Interviewer: What is the target, and where is its site?

Designer: It is cobalt-precorrin 5A hydrolase/precorrin-3B C17-methyltransferase from Phyllobacterium, possibly just one domain of it. The site spans the end of a helix, neighbouring strands and nearby loops. All structures and outcomes here are predictions, with no measurements behind them.

Interviewer: The target sequence is: MTSRGYALGLGCERGCAPEEVSALARKVLEQAGIAAKDLKGVYSIDQRAGEPAIVLAAHGLGLRLECFGAQLLEEQTPRLLNPSERVFALMGCHGVAEAAALVGAGPDSILLVGKTKSAHATAALAVKN

The starting binder is an antibody Fv: VH: QVQLQESGPGLVKPSETLSLTCTVSGFSISSAIWHWVRQAPGKGLEWLGVIWPEGRTDYNTPFTSRLTISVDTSKNQFSLKLSSVTAADTAVYYCARLQAIALDHWGQGTLVTVSS VL: EIVLTQSPDFQSVTPKEKVTITCRASQSVEYALHWYQQKPDQSPKLLIKHASFLESGIPSRFSGSGSGTDFTLTINSLEAEDAATYYCQQSKDTPFTFGQGTKLEIK

Backbone model:
């Protein structure tokens, strides 16, 4: 029997404090009853691949950060629970955290935890069926 | 195979403290999140609270002043204390494991009757 | 607190028929909705998690669907052993809450 892989998607504003993103990520995992060791990875958008808050959150969990282009993330829009026109205007996809989690988890995935927000950051969890 | 077993007195006097222990076997208690749920006779299920392996807790609102949940990792057990009980606290008490947001394993339940 | 309302409260059903039970949430719980079976004098057993994921060891005649506020548990071709009380439960927000239950009996 194989263990199920979970995908953590993260988004944030540029310059977000690393502590904010790390706290949000841990909150989402703890509330869902998911350990960092059960994650496939941490996922975000290419425009945040170098953002210290995102990079440090992934590193703090002991995981690799993988980022995707806005076009691939926008393809996930029919599957989003919380699409945003503001995010689309800014980033080119209707959601970063949710879409990145879905792509990271794989093609038959669903959102286990939809977009959870802090002041400057978002997180979501996906799981493959 | 993961197994959960509730234990404790089946009869508690009004105004006293109800105390139960859940013993976990086949799985390390430090690797999951643990819940208490109860069911009054003939009634539905009522969530009481949760404990994380490090000892953090969250309780259902009506119970915040009376309920204490604790964990003993060395014994692979977690416990419930409910103070100042009344007849309304008569129920079957279940312990359960949370995994990926679902309660996937439950104990067999133990009936606690509050009566003088 | 998120209120879950099941329908029906009670249903008497002929074997081999299809049974549908609904659960409506007072606000969106996304996919954080689970179904449990409880037979008399037994503890609840997880049937369906995450709205539609069948738990290991559960017969394929059970299925779940929905997201957000409206969810359905389906038993395709009811068997006598399925006589039980069924509960939906949300884990989107604390306090976790259960539906009031749906009791199925065999005619």
């Amino acid at each position: 029997m194989t263990s199920r892989g979970y995908a953590l998607g993260l988004g944030c504003e540029r310059g977000c404090a690393p502590e904010e993103v790390s706290a949000l990520a841990r909150k989402v995992l703890e509330q869902a009853g998911i350990a960092a060791k059960d994650l496939k990875g941490v996922y975000s958008i290419d425009q945040r691949a170098g953002e210290p808050a995102i990079v440090l959150a992934a590193h703090g969990l002991g995981l690799r950060l993988e980022c995707f282009g806005a076009q691939l993330l926008e393809e996930q829009t029919p599957r989003l629970l919380n699409p945003s026109e503001r995010v689309f205007a800014l980033m080119g996809c209707h959601g970063v955290a949710e879409a990145a989690a879905l792509v990271g988890a794989g093609p038959d995935s669903i959102l286990l935890v939809g977009k959870t927000k802090s002041a400057h950051a978002t997180a979501a969890l996906a799981v493959k069926n | 195979q993961v197994q959960l077993q509730e234990s404790g007195p089946g009869l508690v006097k009004p105004s006293e403290t109800l105390s139960l222990t859940c013993t976990v076997s086949g799985f390390s208690i430090s690797s999951a999140i643990w819940h208490w749920v109860r069911q009054a006779p003939g009634k539905g299920l009522e969530w009481l609270g949760v404990i994380w392996p490090e000892g953090r807790t969250d309780y259902n609102t009506p119970f915040t002043s009376r309920l204490t949940i604790s964990v003993d990792t060395s014994k692979n057990q977690f416990s419930l204390k409910l103070s100042s009980v009344t007849a309304a606290d008569t129920a079957v008490y279940y312990c359960a494991r949370l995994q990926a947001i679902a309660l996937d394993h439950w104990g067999q339940g133990t009936l606690v009757t509050v009566s003088s | 607190e998120i209120v879950l309302t099941q329908s029906p409260d009670f249903q008497s059903v002929t074997p081999k028929e299809k049974v549908t039970i609904t659960c409506r949430a007072s606000q969106s719980v996304e996919y954080a909705l689970h179904w449990y079976q409880q037979k008399p004098d037994q503890s609840p057993k997880l049937l369906i998690k995450h709205a539609s994921f069948l738990e290991s060891g559960i017969p394929s005649r059970f299925s779940g669907s929905g997201s957000g506020t409206d969810f359905t548990l389906t038993i395709n071709s009811l068997e006598a052993e399925d006589a039980a009380t069924y509960y939906c439960q949300q884990s989107k927000d604390t306090p976790f809450t259960f539906g009031q239950g749906t009791k199925l009996e065999i005619k």

How do we refer to its residues?

Designer: HC is the binder's heavy chain and LC its light chain, each numbered sequentially rather than by an antibody scheme. Every variant is compared with the template, the best design so far. The starting design has no reliably predicted position on the target.

Interviewer: Would swapping LC Lys49 to Trp be preferred over the template for engaging the target?

Designer: No, the template is predicted to bind better. This framework position trades a flexible, positive side chain for a bulky aromatic one. Neither design has a dependable pose, so contacts cannot explain the loss.

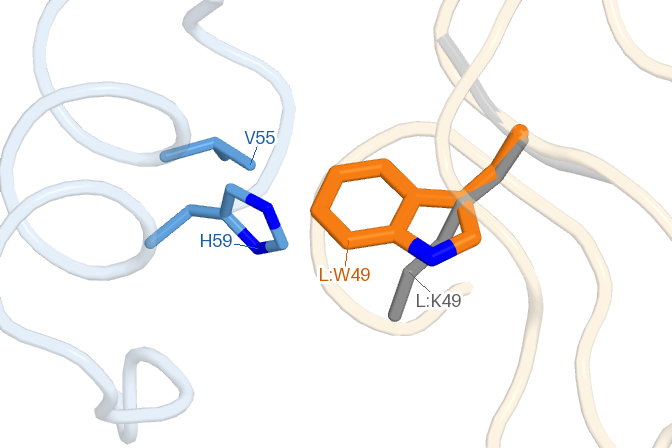
LC Lys49 to Trp, with the old binder laid onto the new pose, showing the old side chain in gray, the new one in orange and target Val55 and His59 in blue. In every panel, a dashed line is a polar contact in that particular model; the text goes by what most predictions agree on, which may be fewer bonds.

Interviewer: Is binding gained or reduced with HC Ala100 to Gly?

Designer: Reduced, in the prediction. Glycine removes a methyl group from CDR-H3 and frees the backbone. A floppier loop may cost more to order on binding, but that is an inference without a trustworthy pose.

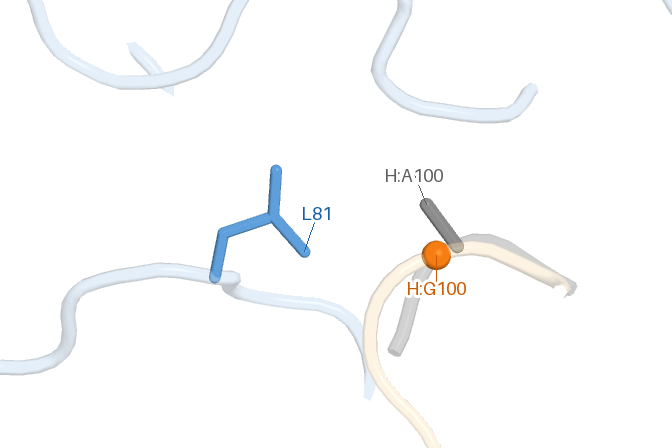
HC Ala100 to Gly, with the old binder laid onto the new pose and target Leu81 drawn.

Interviewer: Is HC Ile101 to Thr likely to gain or lose affinity?

Designer: It is expected to lose affinity. This CDR-H3 side chain becomes smaller and more polar. The position may need hydrophobic surface, though both placements are too uncertain to name a partner.

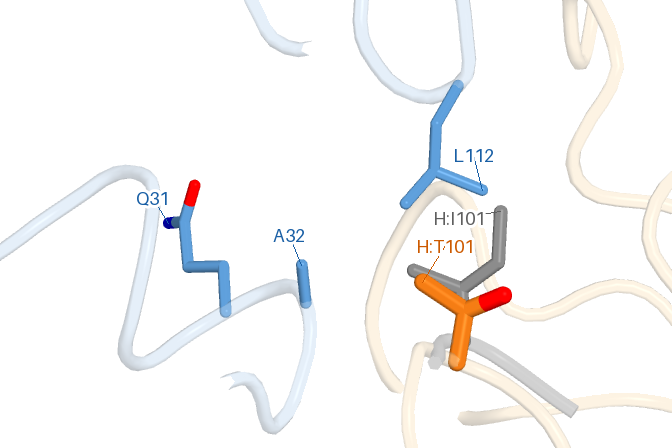
HC Ile101 to Thr, with target Gln31, Ala32 and Leu112.

Interviewer: Could LC Phe53 to Lys give the binder a tighter hold?

Designer: No, the modelled hold stays similar, and Phe remains. A ring in CDR-L2 gives way to a charged chain, but with neither design settled on the target, the tie says little about what a formed interface needs.

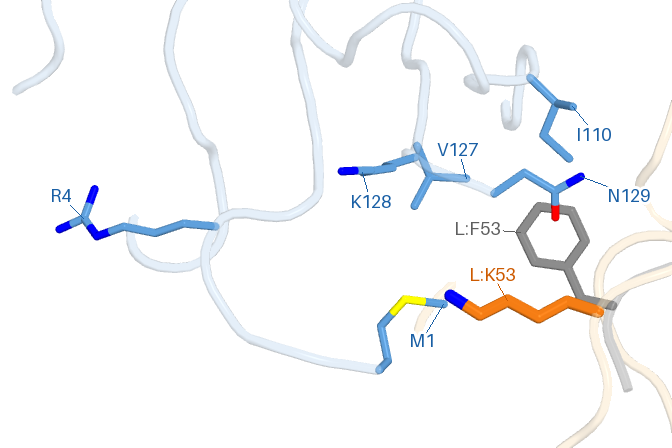
LC Phe53 to Lys, with target Arg4, Ile110, Val127, Lys128 and Asn129.

Interviewer: Would LC Glu30 to Gln be preferred over the template?

Designer: No, the prediction favors the template. The swap keeps roughly the same shape in CDR-L1 while removing a negative charge. That charge may matter, although there are no reliable contacts to show how.

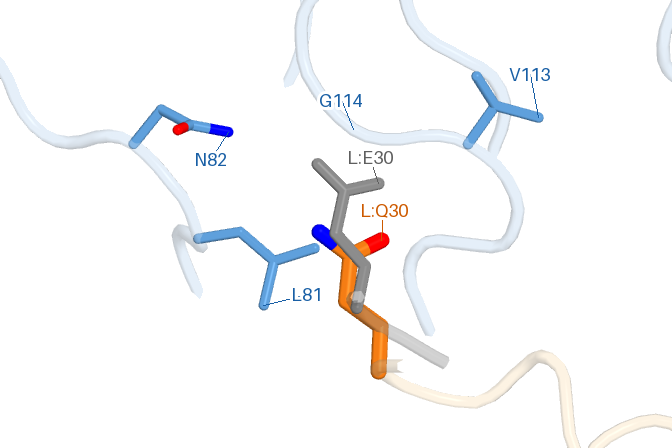
LC Glu30 to Gln, with target Leu81, Asn82, Val113 and Gly114.

Interviewer: Does binding rise or fall with LC His50 to Arg?

Designer: Predicted binding falls. A compact ring in CDR-L2 becomes a long, positively charged side chain. Either length or charge could be responsible, and the uncertain poses cannot separate them.

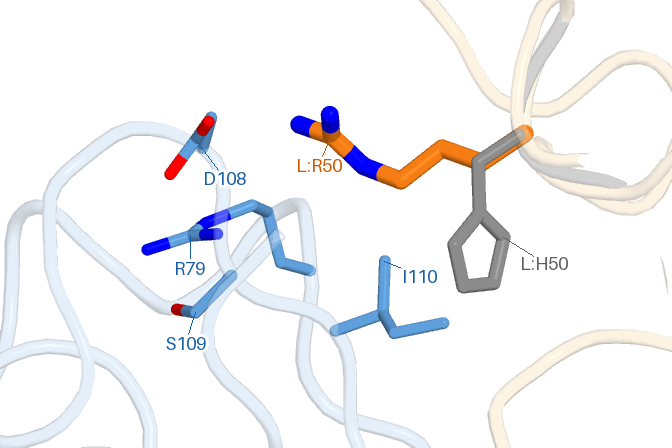
LC His50 to Arg, with the old binder laid onto the new pose and target Arg79, Asp108, Ser109 and Ile110 drawn.

Interviewer: Assess whether HC Leu98 to Gln is likely to gain or lose affinity.

Designer: It is predicted to lose, so the starting design is still the template. A polar amide replaces a hydrophobic side chain near the base of CDR-H3 and might support the loop less well. Again, no dependable contacts explain the result.

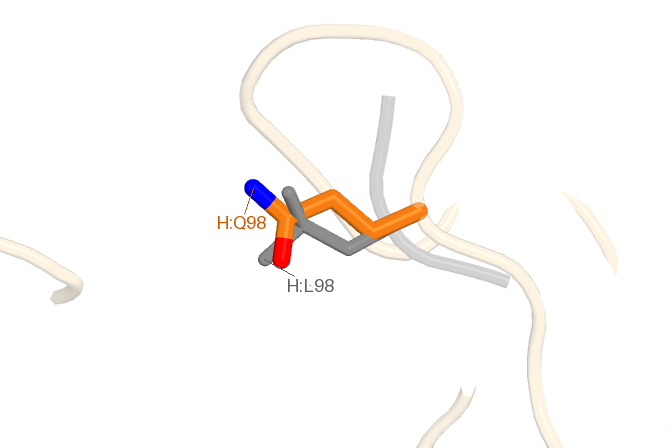
HC Leu98 to Gln, with the old binder laid onto the new pose and no target residue near enough to draw.

Interviewer: Could HC Ile33 to Asn tighten the hold?

Designer: Yes, the predicted hold is far tighter, and this variant becomes the template. With Ile in this CDR-H1 position, the binder has no settled placement. With Asn it has one, and the new residue hydrogen-bonds to the backbone of target Glu30 and Gln31.

Those residues lie at the end of a helix, where backbone carbonyls often lack partners within the helix itself. The Asn amide can donate hydrogen bonds to such groups, which an Ile side chain cannot, so it plausibly anchors the binder there.

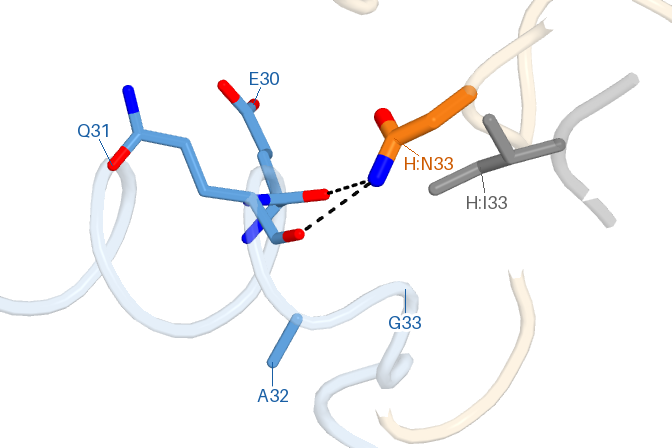
HC Ile33 to Asn, with target Glu30, Gln31, Ala32 and Gly33.

Interviewer: Would HC Asn33 to Phe be preferred over this template?

Designer: No, the template is predicted to bind far better. The hydrogen bonds to the backbone of target Glu30 and Gln31 go, and the binder can no longer be placed reliably. Phe has no side-chain donor, and its ring may also crowd the helix end.

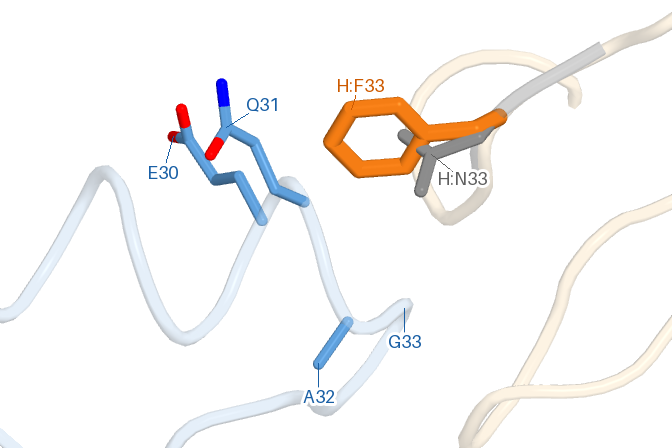
HC Asn33 to Phe, with the variant laid onto the earlier pose and target Glu30, Gln31, Ala32 and Gly33 drawn.

Interviewer: Is binding gained or reduced with LC Phe53 to Ile?

Designer: Reduced, as modelled. Phe lies against target Ile110, Val127, Lys128 and Asn129, whereas Ile reaches only Val127. Both are hydrophobic, so the ring's breadth seems to be what helps. The earlier tie with Lys comes from a binder with no settled pose, where that breadth may have had little to offer.

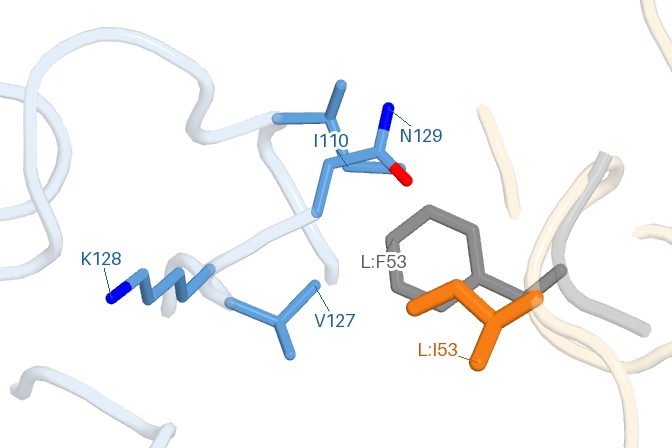
LC Phe53 to Ile, with target Ile110, Val127, Lys128 and Asn129.

Interviewer: Assess HC Ile101 to Leu together with LC Tyr31 to Asn. Is affinity likely to rise or fall?

Designer: It is expected to rise, and both swaps enter the template. HC Leu101 does what Ile does, making a backbone-to-backbone hydrogen bond with target Ala32 and nestling against target Ala32 and Leu112. In CDR-L1, LC Tyr31 rests on target Leu81 and Ile110. Asn gives up Leu81, keeps Ile110 and adds a hydrogen bond to the backbone of target Leu111. Elsewhere, HC Leu98 loses its contact with target Ala32.

The new bond to the strand is an appealing explanation, but the swaps arrive together, so neither can take the credit alone.

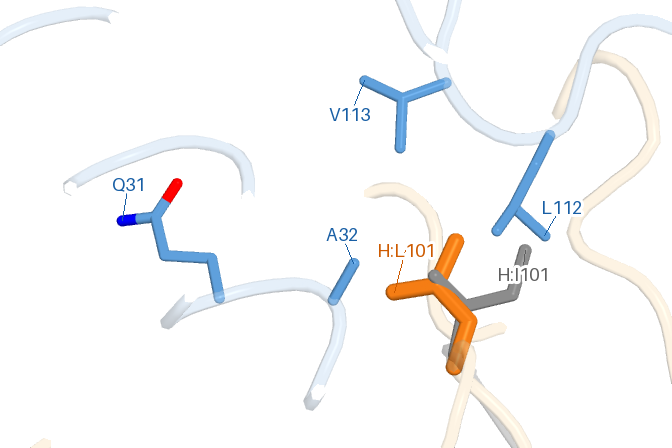
HC Ile101 to Leu, with target Gln31, Ala32, Leu112 and Val113.

Interviewer: Could HC Leu101 to Phe give a tighter hold?

Designer: No, the computed hold is far looser. Leu fits against target Ala32 and Leu112 while its backbone bonds to Ala32, but with Phe no reliable pose remains. The ring is probably too large for such a close approach. Taken with the Thr result, this suggests a need for a medium-sized aliphatic side chain.

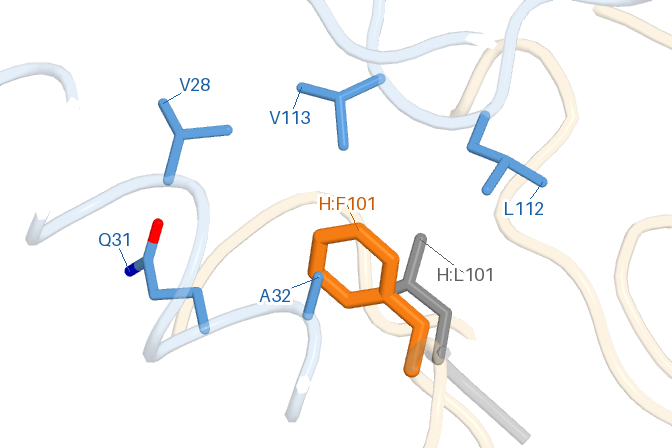
HC Leu101 to Phe, with target Val28, Gln31, Ala32, Leu112 and Val113.

Interviewer: Would HC Asn33 to Leu be the better choice for engaging the target?

Designer: No, the template binds better in the prediction. Leu only grazes target Glu30, Gln31 and Gly33, without the hydrogen bonds Asn makes to the backbone, and HC Trp52 loses its packing against target Gln31. Since Leu is close to Asn in size and branching, the polar amide appears to matter beyond shape alone.

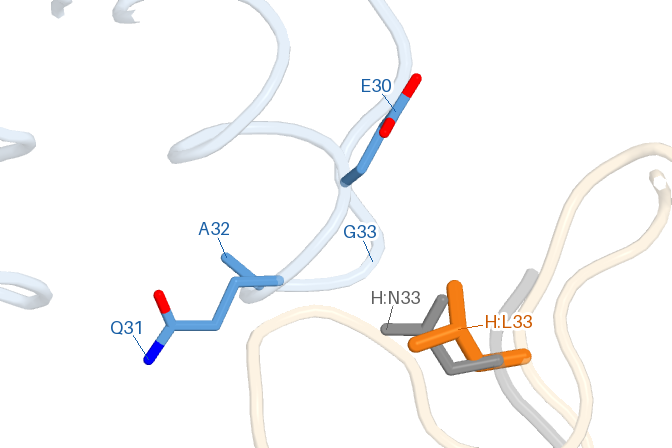
HC Asn33 to Leu, with target Glu30, Gln31, Ala32 and Gly33.

Interviewer: Is binding gained or reduced with HC Arg56 to Lys?

Designer: Neither; predicted binding is about the same, and Arg stays. In this template, the CDR-H2 Arg just brushes target Gln31, and Lys makes no lasting contact. The swap keeps the positive charge and presumably has little to disturb.

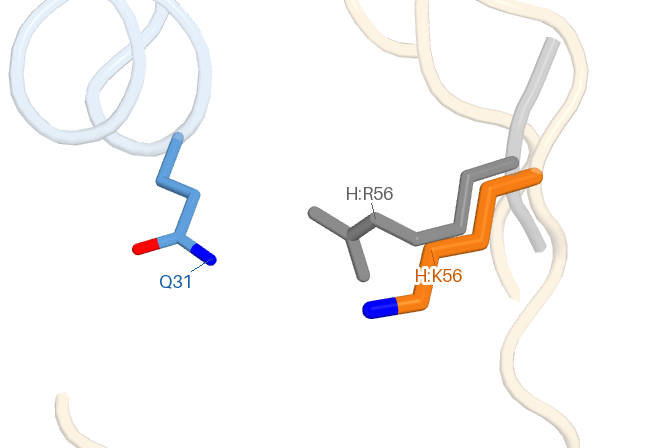
HC Arg56 to Lys, with target Gln31.

Interviewer: Is HC Trp52 to Tyr likely to gain or lose affinity?

Designer: It is predicted to gain, and Tyr joins the template. In CDR-H2, Trp leans on target Gln31, while Tyr leans on target Glu30. HC Arg56 also gains a salt bridge with that glutamate. The smaller ring may let the loop settle where the charges can pair, so part of the benefit could come through a residue that is itself unchanged.

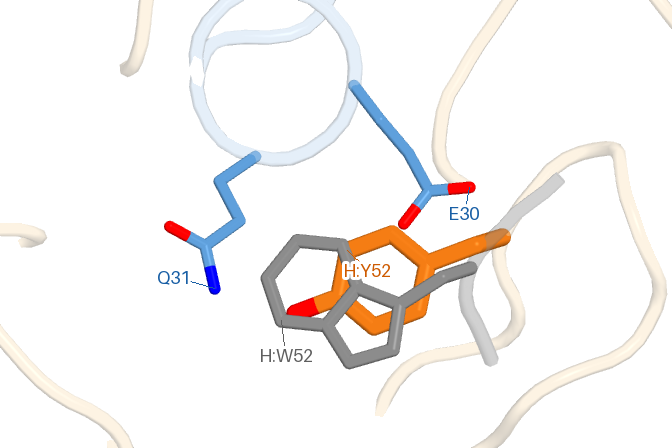
HC Trp52 to Tyr, with target Glu30 and Gln31.

Interviewer: Could HC Ala100 to Phe strengthen the hold?

Designer: No, the modelled hold is much looser. Ala sits against target Tyr6 and Ile34, and its backbone hydrogen-bonds to the backbone of target Ala32 and Gly33. Phe keeps all of that and also reaches target Asp38, so the contacts do not explain the loss. Strain from fitting a large ring into a tight space is one possibility.

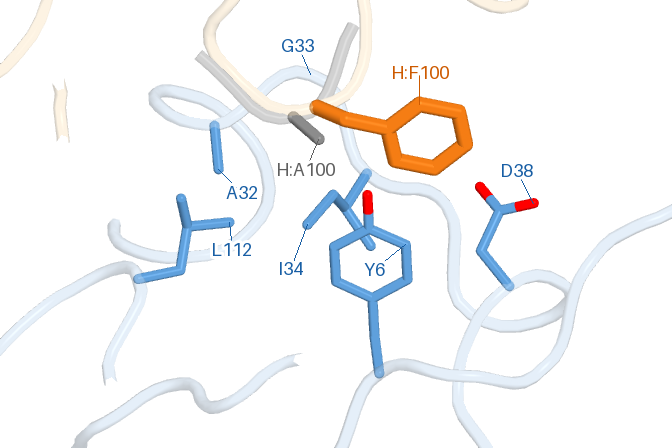
HC Ala100 to Phe, with target Tyr6, Ala32, Gly33, Ile34, Asp38 and Leu112.

Interviewer: Would HC Asn33 to His, combined with LC Phe53 to Thr, be preferred over the template?

Designer: No, the template is predicted to bind far better. His keeps the hydrogen bond Asn makes to the backbone of target Glu30 and adds packing against target Glu30 and Gly33. Thr trades the ring's spread over target Ile110, Val127, Lys128 and Asn129 for a hydrogen bond to Asn129.

The wider interface shifts too. Target Gln31 gains packing from HC Leu101 and a backbone hydrogen bond with LC Lys92, while HC Ala100 loses target Ile34 and LC Asn31 loses target Ile110. Lost hydrophobic packing may outweigh the additions, but the blame cannot be assigned to either swap alone.

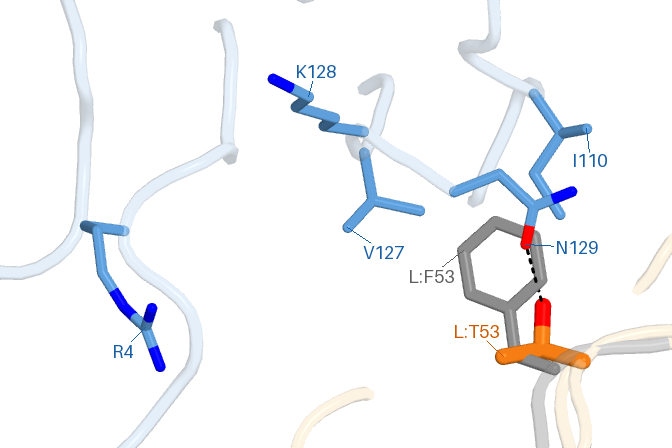
LC Phe53 to Thr, with target Arg4, Ile110, Val127, Lys128 and Asn129.

Interviewer: Which design is best overall?

Designer: The one carrying HC Ile33 to Asn, HC Trp52 to Tyr, HC Ile101 to Leu and LC Tyr31 to Asn. It is predicted to bind far better than the start, with a confidently modelled interface.

Its sequence is: VH: QVQLQESGPGLVKPSETLSLTCTVSGFSISSANWHWVRQAPGKGLEWLGVIYPEGRTDYNTPFTSRLTISVDTSKNQFSLKLSSVTAADTAVYYCARLQALALDHWGQGTLVTVSS VL: EIVLTQSPDFQSVTPKEKVTITCRASQSVENALHWYQQKPDQSPKLLIKHASFLESGIPSRFSGSGSGTDFTLTINSLEAEDAATYYCQQSKDTPFTFGQGTKLEIK

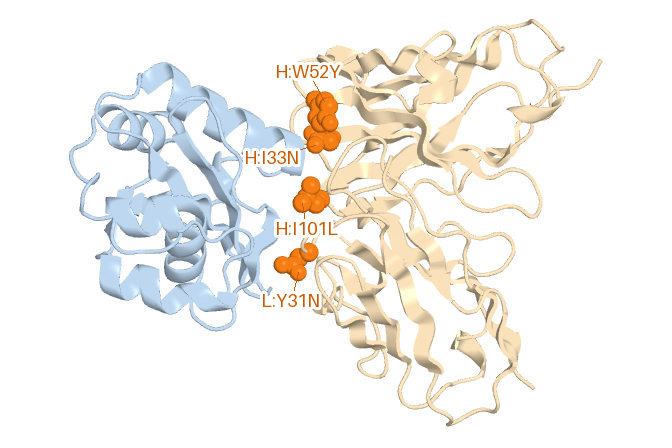
The whole final complex, with the target in pale blue, the binder in pale orange and the side chains that differ from the start as orange spheres.

Interviewer: What does this target want from a binder?

Designer: The predictions favor hydrogen bonds to its exposed backbone, surrounded by closely fitted packing. At the helix end, they favor a small amide, HC Asn33, which gives the clearest gain from a single swap. Beside it, HC Tyr52 rests on target Glu30 while HC Arg56 pairs with its charge. CDR-H3 meets the target backbone to backbone and does best with small HC Ala100 and aliphatic HC Leu101.

Along the strands, they favor a broad ring at LC Phe53. LC Asn31 bonds to the backbone of target Leu111, though its benefit is seen only together with HC Leu101. LC His50 lies against target Leu112, and LC Glu30 contacts target Leu81 and bonds to the backbone of target Gly114. Both look worth keeping, although their variants lack reliable poses.

Interviewer: And what should a binder avoid?

Designer: The predictions disfavor hydrophobic residues at HC position 33, Gly or Phe at HC position 100, Thr or Phe at HC position 101, and shrinking LC Phe53 once the interface is formed. Like charges remain close between HC Glu54 and target Glu30, and between LC Lys49 and target Arg4, but nothing here shows that removing them helps. Above all, the predictions favor side chains compact enough to let the heavy-chain loops reach the target's backbone.